# Minibinder side chains against an alphaproteobacterial DUF2267 domain-containing protein

The target is a DUF2267 domain-containing protein from Alphaproteobacteria.

Target sequence: MYLSHDLNNALQSTHNWISDLMWRLRWHDRERVYEALTATLHALRDSLDGDEAVYIGAQLPALLRGFYYEGWHPSRRAIARNRNSFLDRIHYGVHRDPAVDPEEVARSVIAQLADRLSAAEIEEAKAATPRVLHYLWPASDRRCLHERIHEATAGEEKRKAAPVLTSGLAASSSKV

Starting design, a minibinder: MRRRRRRRRRRLLERNLALFGYDDPDGVREEELVRRFLDEAAEWIEQAPPGRRERLRRRVARGARDFARVIMEFIRDLR

Predicted complex (target, then binder):
């Protein structure tokens, strides 16, 4: 394992995280994506006990790691760990925009984590969160990381060939 | 249980610290970790749009201090 390669990957990974999340959410404002990502990471951090929160932090590139730890006091009890509090924190981070579904934001960020973690690591992180949040995690896809990556790519192709729009506010999704 | 947790925590610390050039949690000092974090983030901040840089820099500095404080707390807890 080479230190310089790890550092380069960390810097590049932060740019890739933001760009990927912009694509997943179909948002064009990098600052909003950035705020949504940070709010979700904070909500996740606060839903985990100390060691698991540090475990997630270890998976993040340097810049995101700073934002992840910002304002965290592990010696204090974390914020409420129920579903409503979790989603409300995310929604606040996107300025309570009624066009935004905080569950979709949460699923998107957690999917990014899952794409960058081993199956064992995902299972540990998921199990450390309250049970009411487990539905946001890709529980049915824990068996094989390669299989999940393949299905995500195939799902993208199917969405283009058979446009499946779940949002009631979605305009036509053609690019300019 | 306690020995198993210590070994796992040590591995977690090693992973968090590898990005900043540490091989061993025992050699980590809080002020140096903050400095290394800021050095790592400097190019990132420069790449941000000019209108965002000052806010980003302040957030990165707070994040670096909070990261280092948490890491030092966890290192201390190994003992």
């Amino acid at each position: 394992m080479y230190l310089s390669h790890d550092l380069n990957n960390a810097l590049q990974s932060t740019h890739n995280w933001i760009s990927d999340l912009m694509w997943r959410l179909r948002w064009h404002d990098r600052e909003r994506v950035y705020e949504a990502l940070t709010a979700t990471l904070h909500a996740l951090r606060d839903s985990l006990d100390g060691d698991e929160a540090v475990y997630i932090g270890a998976q993040l590139p340097a810049l995101l790691r700073g934002f992840y730890y910002e304002g965290w006091h592990p010696s204090r009890r974390a914020i409420a760990r129920n579903r409503n509090s979790f989603l409300d924190r995310i929604h606040y981070g996107v300025h309570r925009d009624p066009a935004v579904d905080p569950e979709e934001v949460a699923r998107s960020v957690i999917a990014q984590l899952a794409d960058r973690l081993s199956a064992a690591e995902i299972e540990e992180a998921k199990a450390a969160t309250p049970r009411v949040l487990h539905y946001l995690w890709p529980a049915s896809d824990r068996r094989c990381l390669h299989e999940r990556i393949h299905e995500a790519t195939a799902g993208e192709e199917k969405r283009k060939a058979a446009p499946v729009l779940t949002s009631g506010l979605a305009a036509s999704s053609s690019k300019v | 249980m306690r020995r198993r947790r210590r070994r796992r925590r040590r591995r977690l610390l090693e992973r968090n610290l590898a990005l900043f050039g540490y091989d061993d949690p025992d050699g980590v000092r809080e002020e140096e970790l903050v400095r290394r974090f800021l050095d790592e983030a400097a190019e990132w901040i420069e790449q941000a749009p000019p209108g965002r840089r000052e806010r980003l820099r302040r957030r990165v500095a707070r994040g670096a201090r909070d990261f280092a404080r948490v890491i030092m707390e966890f290192i201390r807890d190994l003992r």

Everything below is computed, not measured: a model predicted each interface and scored it, and those scores are the only basis for saying that binding changed.

## Helix 3 beside target L63 and F67

The first variant carried one swap in the binder's third helix, V60->L. In the starting design, V60 sat against two nonpolar target residues, L63 and F67. Leucine is also nonpolar, but slightly larger. The swap is predicted to weaken binding, so V60 stayed. The model couldn't settle on a placement for this variant, so there are no new contacts to read. A tight fit around the valine is one possible explanation.

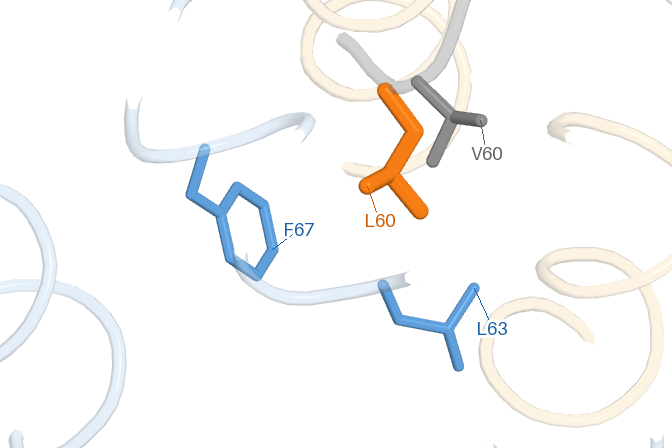
Close-up of V60->L with target residues L63 and F67; the old side chain is gray, the new one orange and the target's residues blue. Dashes in these pictures mark polar contacts in a single prediction; the description keeps to bonds found in a majority of the models.

The next variant combined three swaps: N16->F in helix 1, and L56->V and G63->R in helix 3. The side chain of N16 hydrogen-bonded to the backbone of target V54 and rested on A58, while its own backbone bonded to target R65. L56 made only slight contact with target Y34 and F67, as did G63 with G66 and E70. Together the swaps are predicted to weaken binding greatly, and none was kept. With no reliable pose and three changes at once, the loss can't be assigned to any one of them.

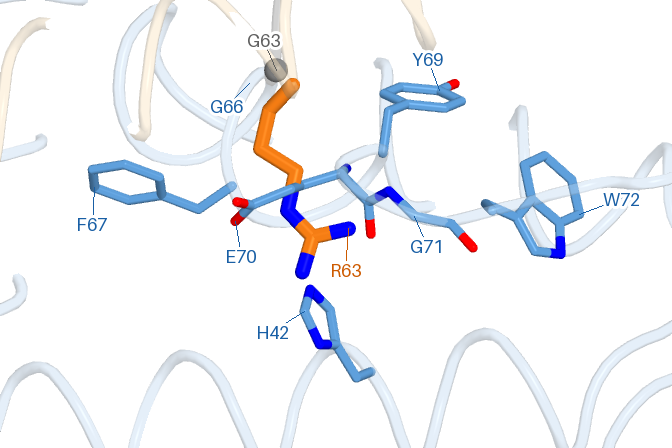
Close-up of G63->R, with the variant laid onto the earlier design's pose, near target residues H42, G66, F67, Y69, E70, G71 and W72.

## The F20 loop at target A62

F20->E changed a loop residue whose ring lay against target A62. Glutamate is smaller, and it brings a negative charge. This variant is predicted to bind less well than the best design so far, which remained the starting design. E20 did form a salt bridge with target R65, but N16 lost its hydrogen bonds to the V54 backbone and to R65. W44 also moved off target L11 and onto I18, while L19 picked up A58. The likely reading is that one new charge pair did not make up for the lost nonpolar contact and the disturbed neighbors.

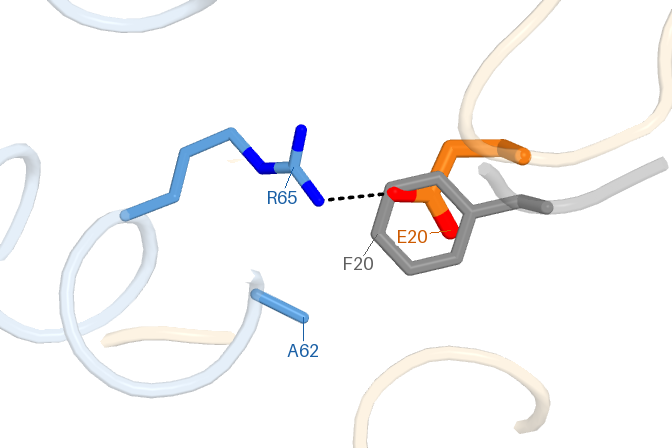
Close-up of F20->E with target residues A62 and R65.

## Binder F67 against target Y69

Binder F67, in helix 3, stacked its side chain against target Y69. The first swap here was F67->I, which keeps the position nonpolar but removes the ring. Binding is predicted to become much weaker, and F67 was retained. The model gave no dependable pose, so the contacts themselves don't show what failed. Losing an aromatic partner for the tyrosine is a reasonable inference.

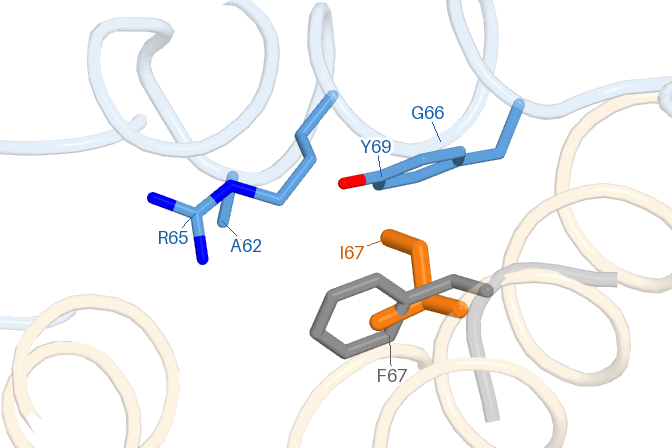
Close-up of F67->I with target residues A62, R65, G66 and Y69.

F67->L was then tried on the same background, where the phenylalanine still met target Y69. Leucine is flexible and nonpolar, but again has no ring. The prediction was another large loss, and the swap was dropped. Once more no trustworthy placement emerged. The result fits the same inference: being greasy doesn't seem to be enough beside this tyrosine.

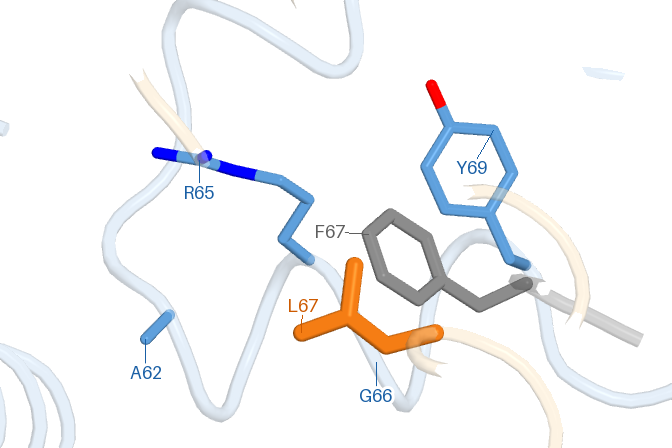
Close-up of F67->L with target residues A62, R65, G66 and Y69.

F67->W kept an aromatic side chain at the position facing Y69, but a bulkier one. It too is predicted to weaken binding, though not by as much as isoleucine or leucine, and the phenylalanine stayed. W67 still lay against Y69. Elsewhere, R69 lost its hydrogen bond to the backbone of target W72, and F74 lost its contact with G50. The extra bulk may have shifted this end of the helix.

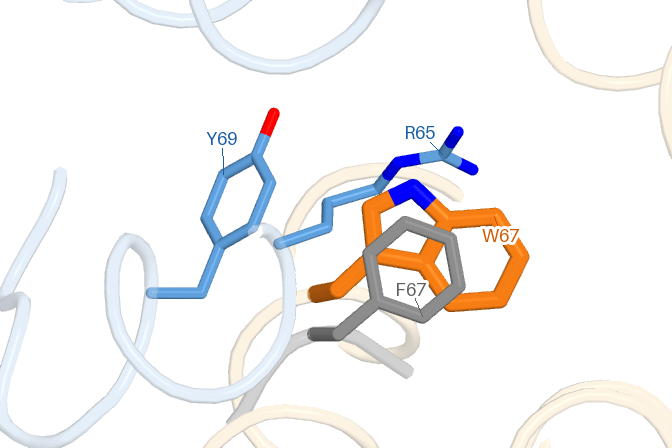
Close-up of F67->W with target residues R65 and Y69.

## Helix 1 and its polar contacts

Another three-swap variant joined R8->H and N16->E in helix 1 with R59->W in helix 3. R8 made salt bridges with target E52 and E124. N16 held its bonds to the V54 backbone and R65 and its contact with A58. R59 lay against target F67 and paired with E70. The combination is predicted to weaken binding severely, so all three original residues remained. There was no confident placement to examine. As a set, the swaps reduce positive charge facing an acidic part of the target, which may have contributed, but the individual effects can't be separated.

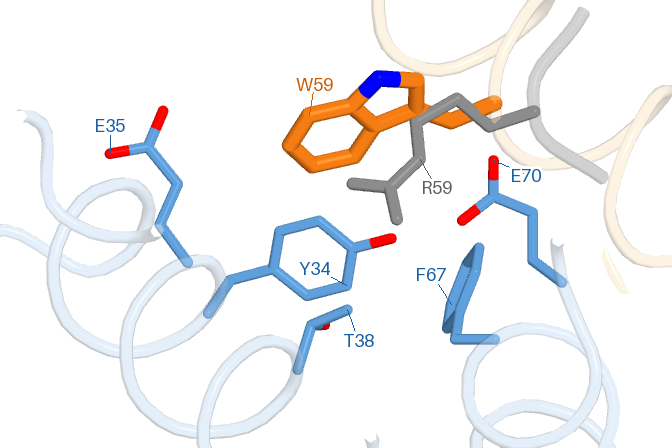
Close-up of R59->W with target residues Y34, E35, T38, F67 and E70.

N16->Q tested position 16 by itself. Glutamine has the same amide group as asparagine on a longer side chain, so in principle it could still bond to the V54 backbone and sit near A58. Even so, the variant is predicted to bind far more weakly, and N16 was kept. The model offered no firm pose. The likely lesson is that the amide's reach matters here, not just its polarity.

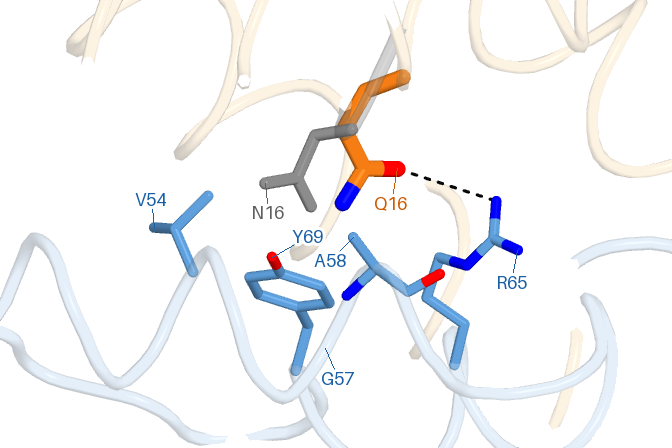
Close-up of N16->Q with target residues V54, G57, A58, R65 and Y69.

## Aromatic residues around target A62 and G66

F20->W returned to the loop residue lying against target A62, this time with a larger aromatic ring. The swap is predicted to weaken binding and was not carried forward. W20 made only marginal contact with A62, although R9 gained contact with target D51. Tryptophan's added size probably suits this spot poorly. Taken with the glutamate result, that suggests position 20 needs a nonpolar ring of modest size.

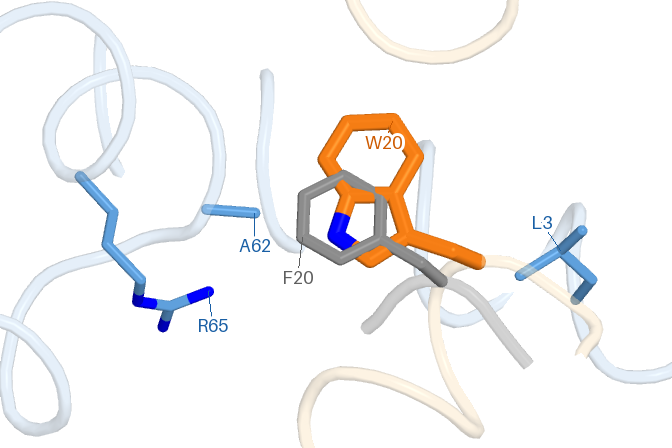
Close-up of F20->W with target residues L3, A62 and R65.

F37->L altered helix 2, where the phenylalanine rested on target A62 and G66. Leucine keeps the nonpolar character but gives up the flat ring. The variant is predicted to bind far worse, leaving the starting design still the best so far. No stable placement was found for L37. The loss of a broad aromatic surface over these small target residues is a plausible cause.

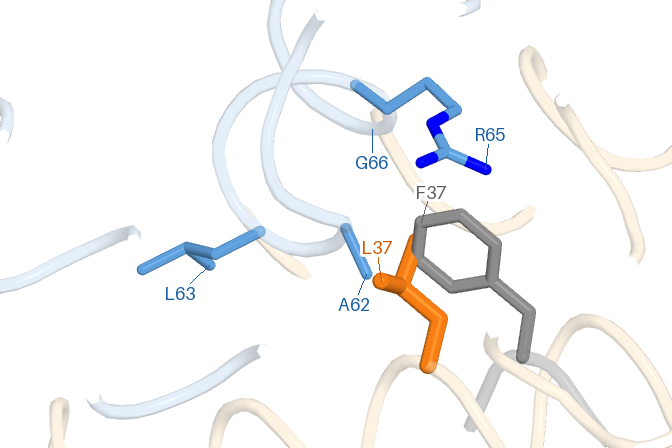
Close-up of F37->L with target residues A62, L63, R65 and G66.

## Position 60 with two charge changes

This variant brought back V60->L, now alongside A18->R in a loop and R52->E in helix 3. A18 had no lasting contact with the target, R52 only grazed target E31, and V60 still sat against L63 and F67. The trio is predicted to strengthen binding, and it became the best design so far. L60 kept its contact with target F67 but not with L63, while neither R18 nor E52 settled on a target residue. These contacts don't explain the gain. V60->L alone had been predicted to weaken binding, so the benefit depends on the company it keeps, and no single swap can be credited.

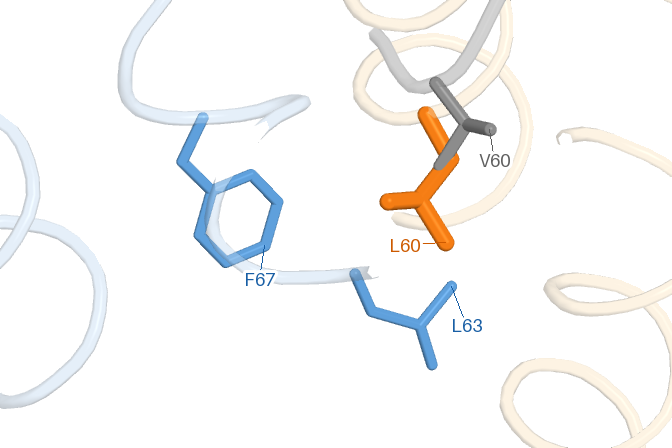
Close-up of V60->L with target residues L63 and F67.

## R8 at the acidic edge

R8->W replaced the helix 1 arginine that paired with target E52 and E124. The change trades a positive charge for a large aromatic ring. It is predicted to weaken binding greatly, so R8 stayed. W8 lay against target D51 and Y55, and L12 gained contact with V54. Those contacts apparently did not repay the loss of two salt bridges.

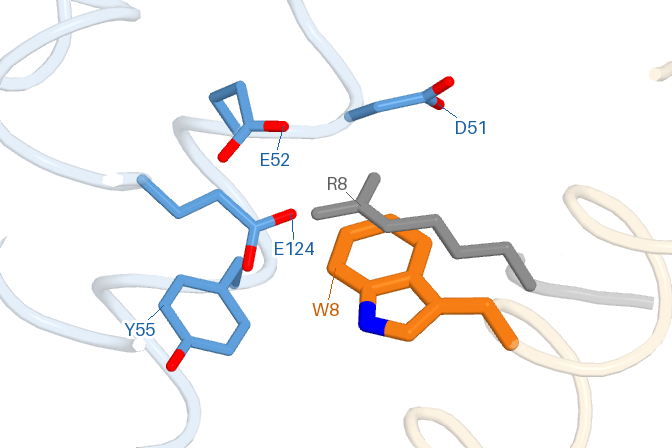
Close-up of R8->W with target residues D51, E52, Y55 and E124.

## Helix 2 over target L7, L11 and L63

E40->L came next. In the best design so far, E40 sat against target L63, with its charged group near a nonpolar residue. The leucine swap is predicted to strengthen binding and was carried forward. L40 held on to L63 and added contact with target L7. A nonpolar side chain likely suits these leucines better than a charged one.

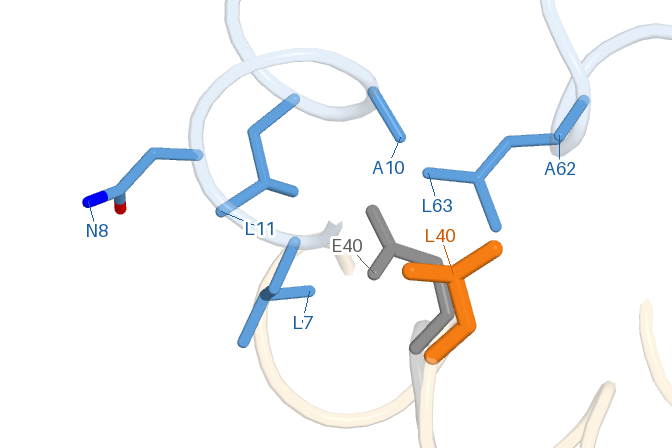
Close-up of E40->L with target residues L7, N8, A10, L11, A62 and L63.

W44->F, also in helix 2, reduced a large ring that touched target L11, T14, H15, Y34, L63 and F67. Binding is again predicted to improve, and F44 joined the best design so far. The smaller ring kept L11, T14, H15 and L63 but gave up Y34 and F67. Around it, L40 reached target L11, E43 reached L3, and F74 reached W72. Perhaps the less bulky ring let its neighbors settle closer.

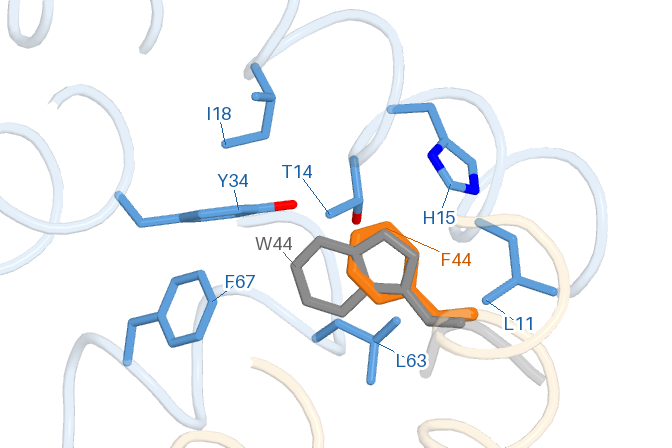
Close-up of W44->F with target residues L11, T14, H15, I18, Y34, L63 and F67.

## R8 and L40 on the updated design

R8->W was tried again on this changed background, where R8 still bridged target E52 and E124. The prediction was weaker binding once more, and the arginine remained. W8 lay against Y55, and L12 gained V54, but N16 lost its bond to the V54 backbone and V70 lost contact with P74. The result supports the earlier inference that charge matters more than a ring at this position.

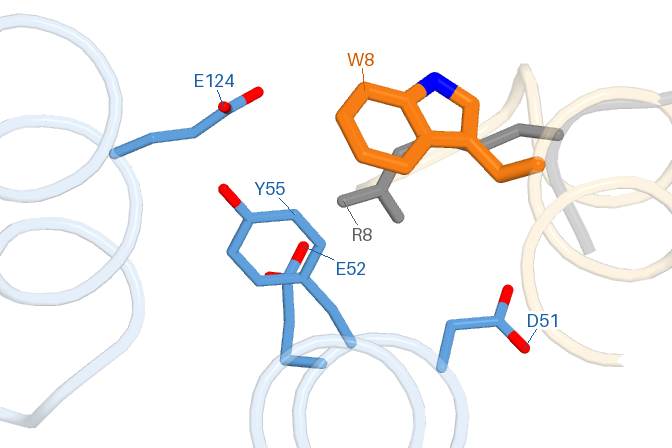
Close-up of R8->W on the updated design with target residues D51, E52, Y55 and E124.

L40->V shortened the helix 2 leucine that now touched target L7, L11 and L63. This swap is predicted to weaken binding, so L40 was kept. V40 still met L7 and L63 but no longer L11, and E43 let go of L3. R59 gained a salt bridge with target E70, evidently without offsetting the loss. Valine's shorter reach is the simplest explanation.

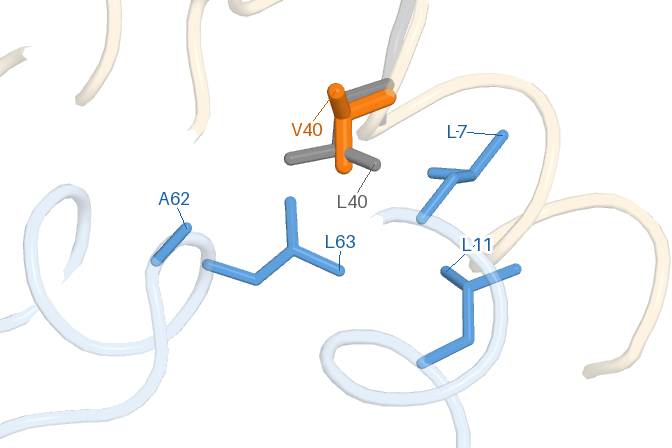
Close-up of L40->V with target residues L7, L11, A62 and L63.

## Helix 3 from target E31 to W72

R55->Y replaced an arginine that lay against target E31 and formed a salt bridge with it. Tyrosine gives up the positive charge but offers a ring and a hydroxyl group. The variant is predicted to strengthen binding, and Y55 entered the best design so far. Binder Y55 touched target E31, Y34 and E35, with a hydrogen bond to E35. Nearby, N16 gained Y69, F44 gained Y34 and P49 gained R30, while L19 lost A62, E43 lost L11 and Q47 lost its packing against H15. A side chain that is both aromatic and polar seems well matched to this mixed patch.

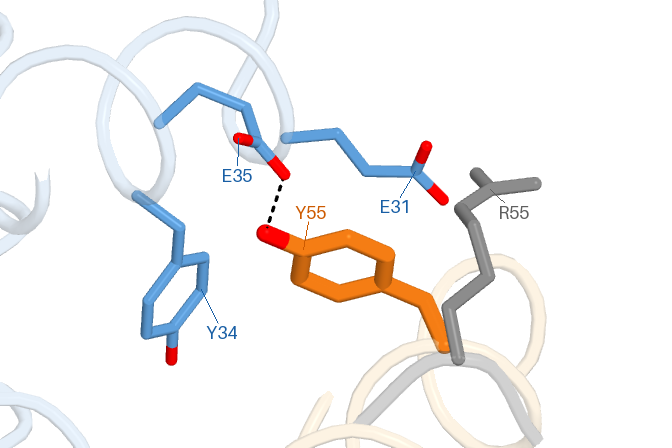
Close-up of R55->Y with target residues E31, Y34 and E35.

One more variant combined R8->H in helix 1 with D66->Q and R69->W in helix 3. R8 bridged target E52 and E124, D66 touched E70 and bonded to the backbone of G71, and R69 bonded to the backbone of W72. The set is predicted to weaken binding greatly and was not adopted. H8 met only Y55, Q66 touched Y69 and E70 and bonded to the W72 backbone, and W69 lay against P74. N16 also lost its bond to the V54 backbone. Loss of the R8 salt bridges may have contributed, but the three effects can't be separated.

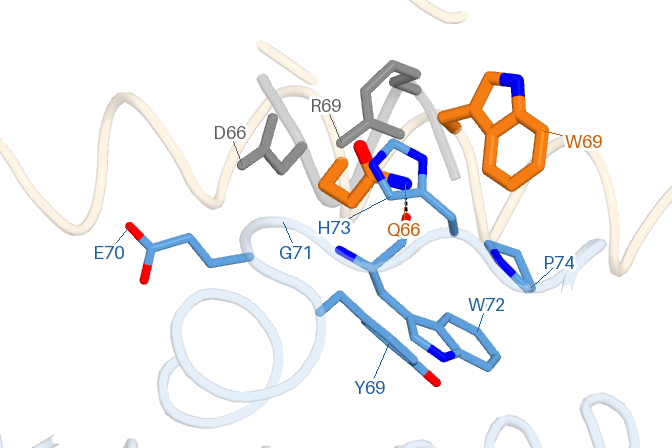
Close-up of D66->Q and R69->W with target residues Y69, E70, G71, W72, H73 and P74.

The overall best is therefore the R55->Y variant, which also carries A18->R, R52->E, V60->L, E40->L and W44->F. It is predicted to bind far more strongly than the starting design.

Final design: MRRRRRRRRRRLLERNLRLFGYDDPDGVREEELVRRFLDLAAEFIEQAPPGEREYLRRRLARGARDFARVIMEFIRDLR

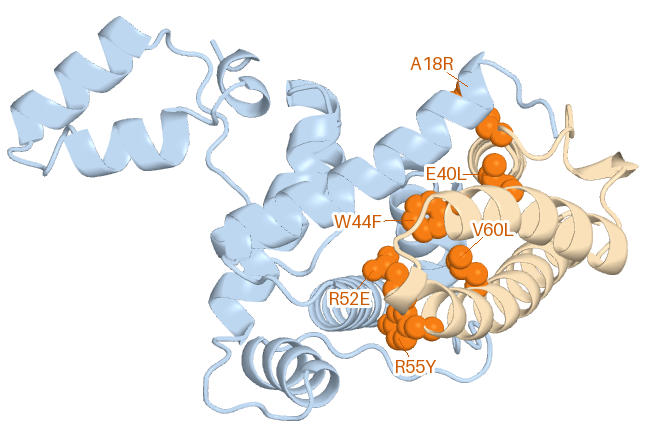
The whole final complex, with the target in pale blue, the binder in pale orange and the side chains that differ from the start as orange spheres.

## What this target wants from a binder

The predictions favor arginine at position 8, facing target E52 and E124. Tryptophan weakened predicted binding there on two backgrounds, and histidine appeared only in losing combinations. Position 16 favors asparagine: even glutamine, its closest relative, was costly.

Phenylalanine is favored at 20, 37 and 67, around target A62, G66 and Y69. Leucine failed at 37 and 67, glutamate at 20, and tryptophan at both 20 and 67. At 44, phenylalanine also did better than tryptophan. At 40, the target's leucines favor leucine over charged glutamate or shorter valine.

Acidic target residues don't always call for a positive charge. Beside E31, Y34 and E35, tyrosine at 55 was favored over arginine. Position 60 remains unsettled, since leucine lost alone but was part of a winning trio. The separate roles of R18 and E52 are just as unclear, as are those of R59, D66 and R69, which were changed only in groups.

Overall, the predictions advise against removing the charge at R8, lengthening N16, or trading the phenylalanines at 37 and 67 for aliphatic side chains.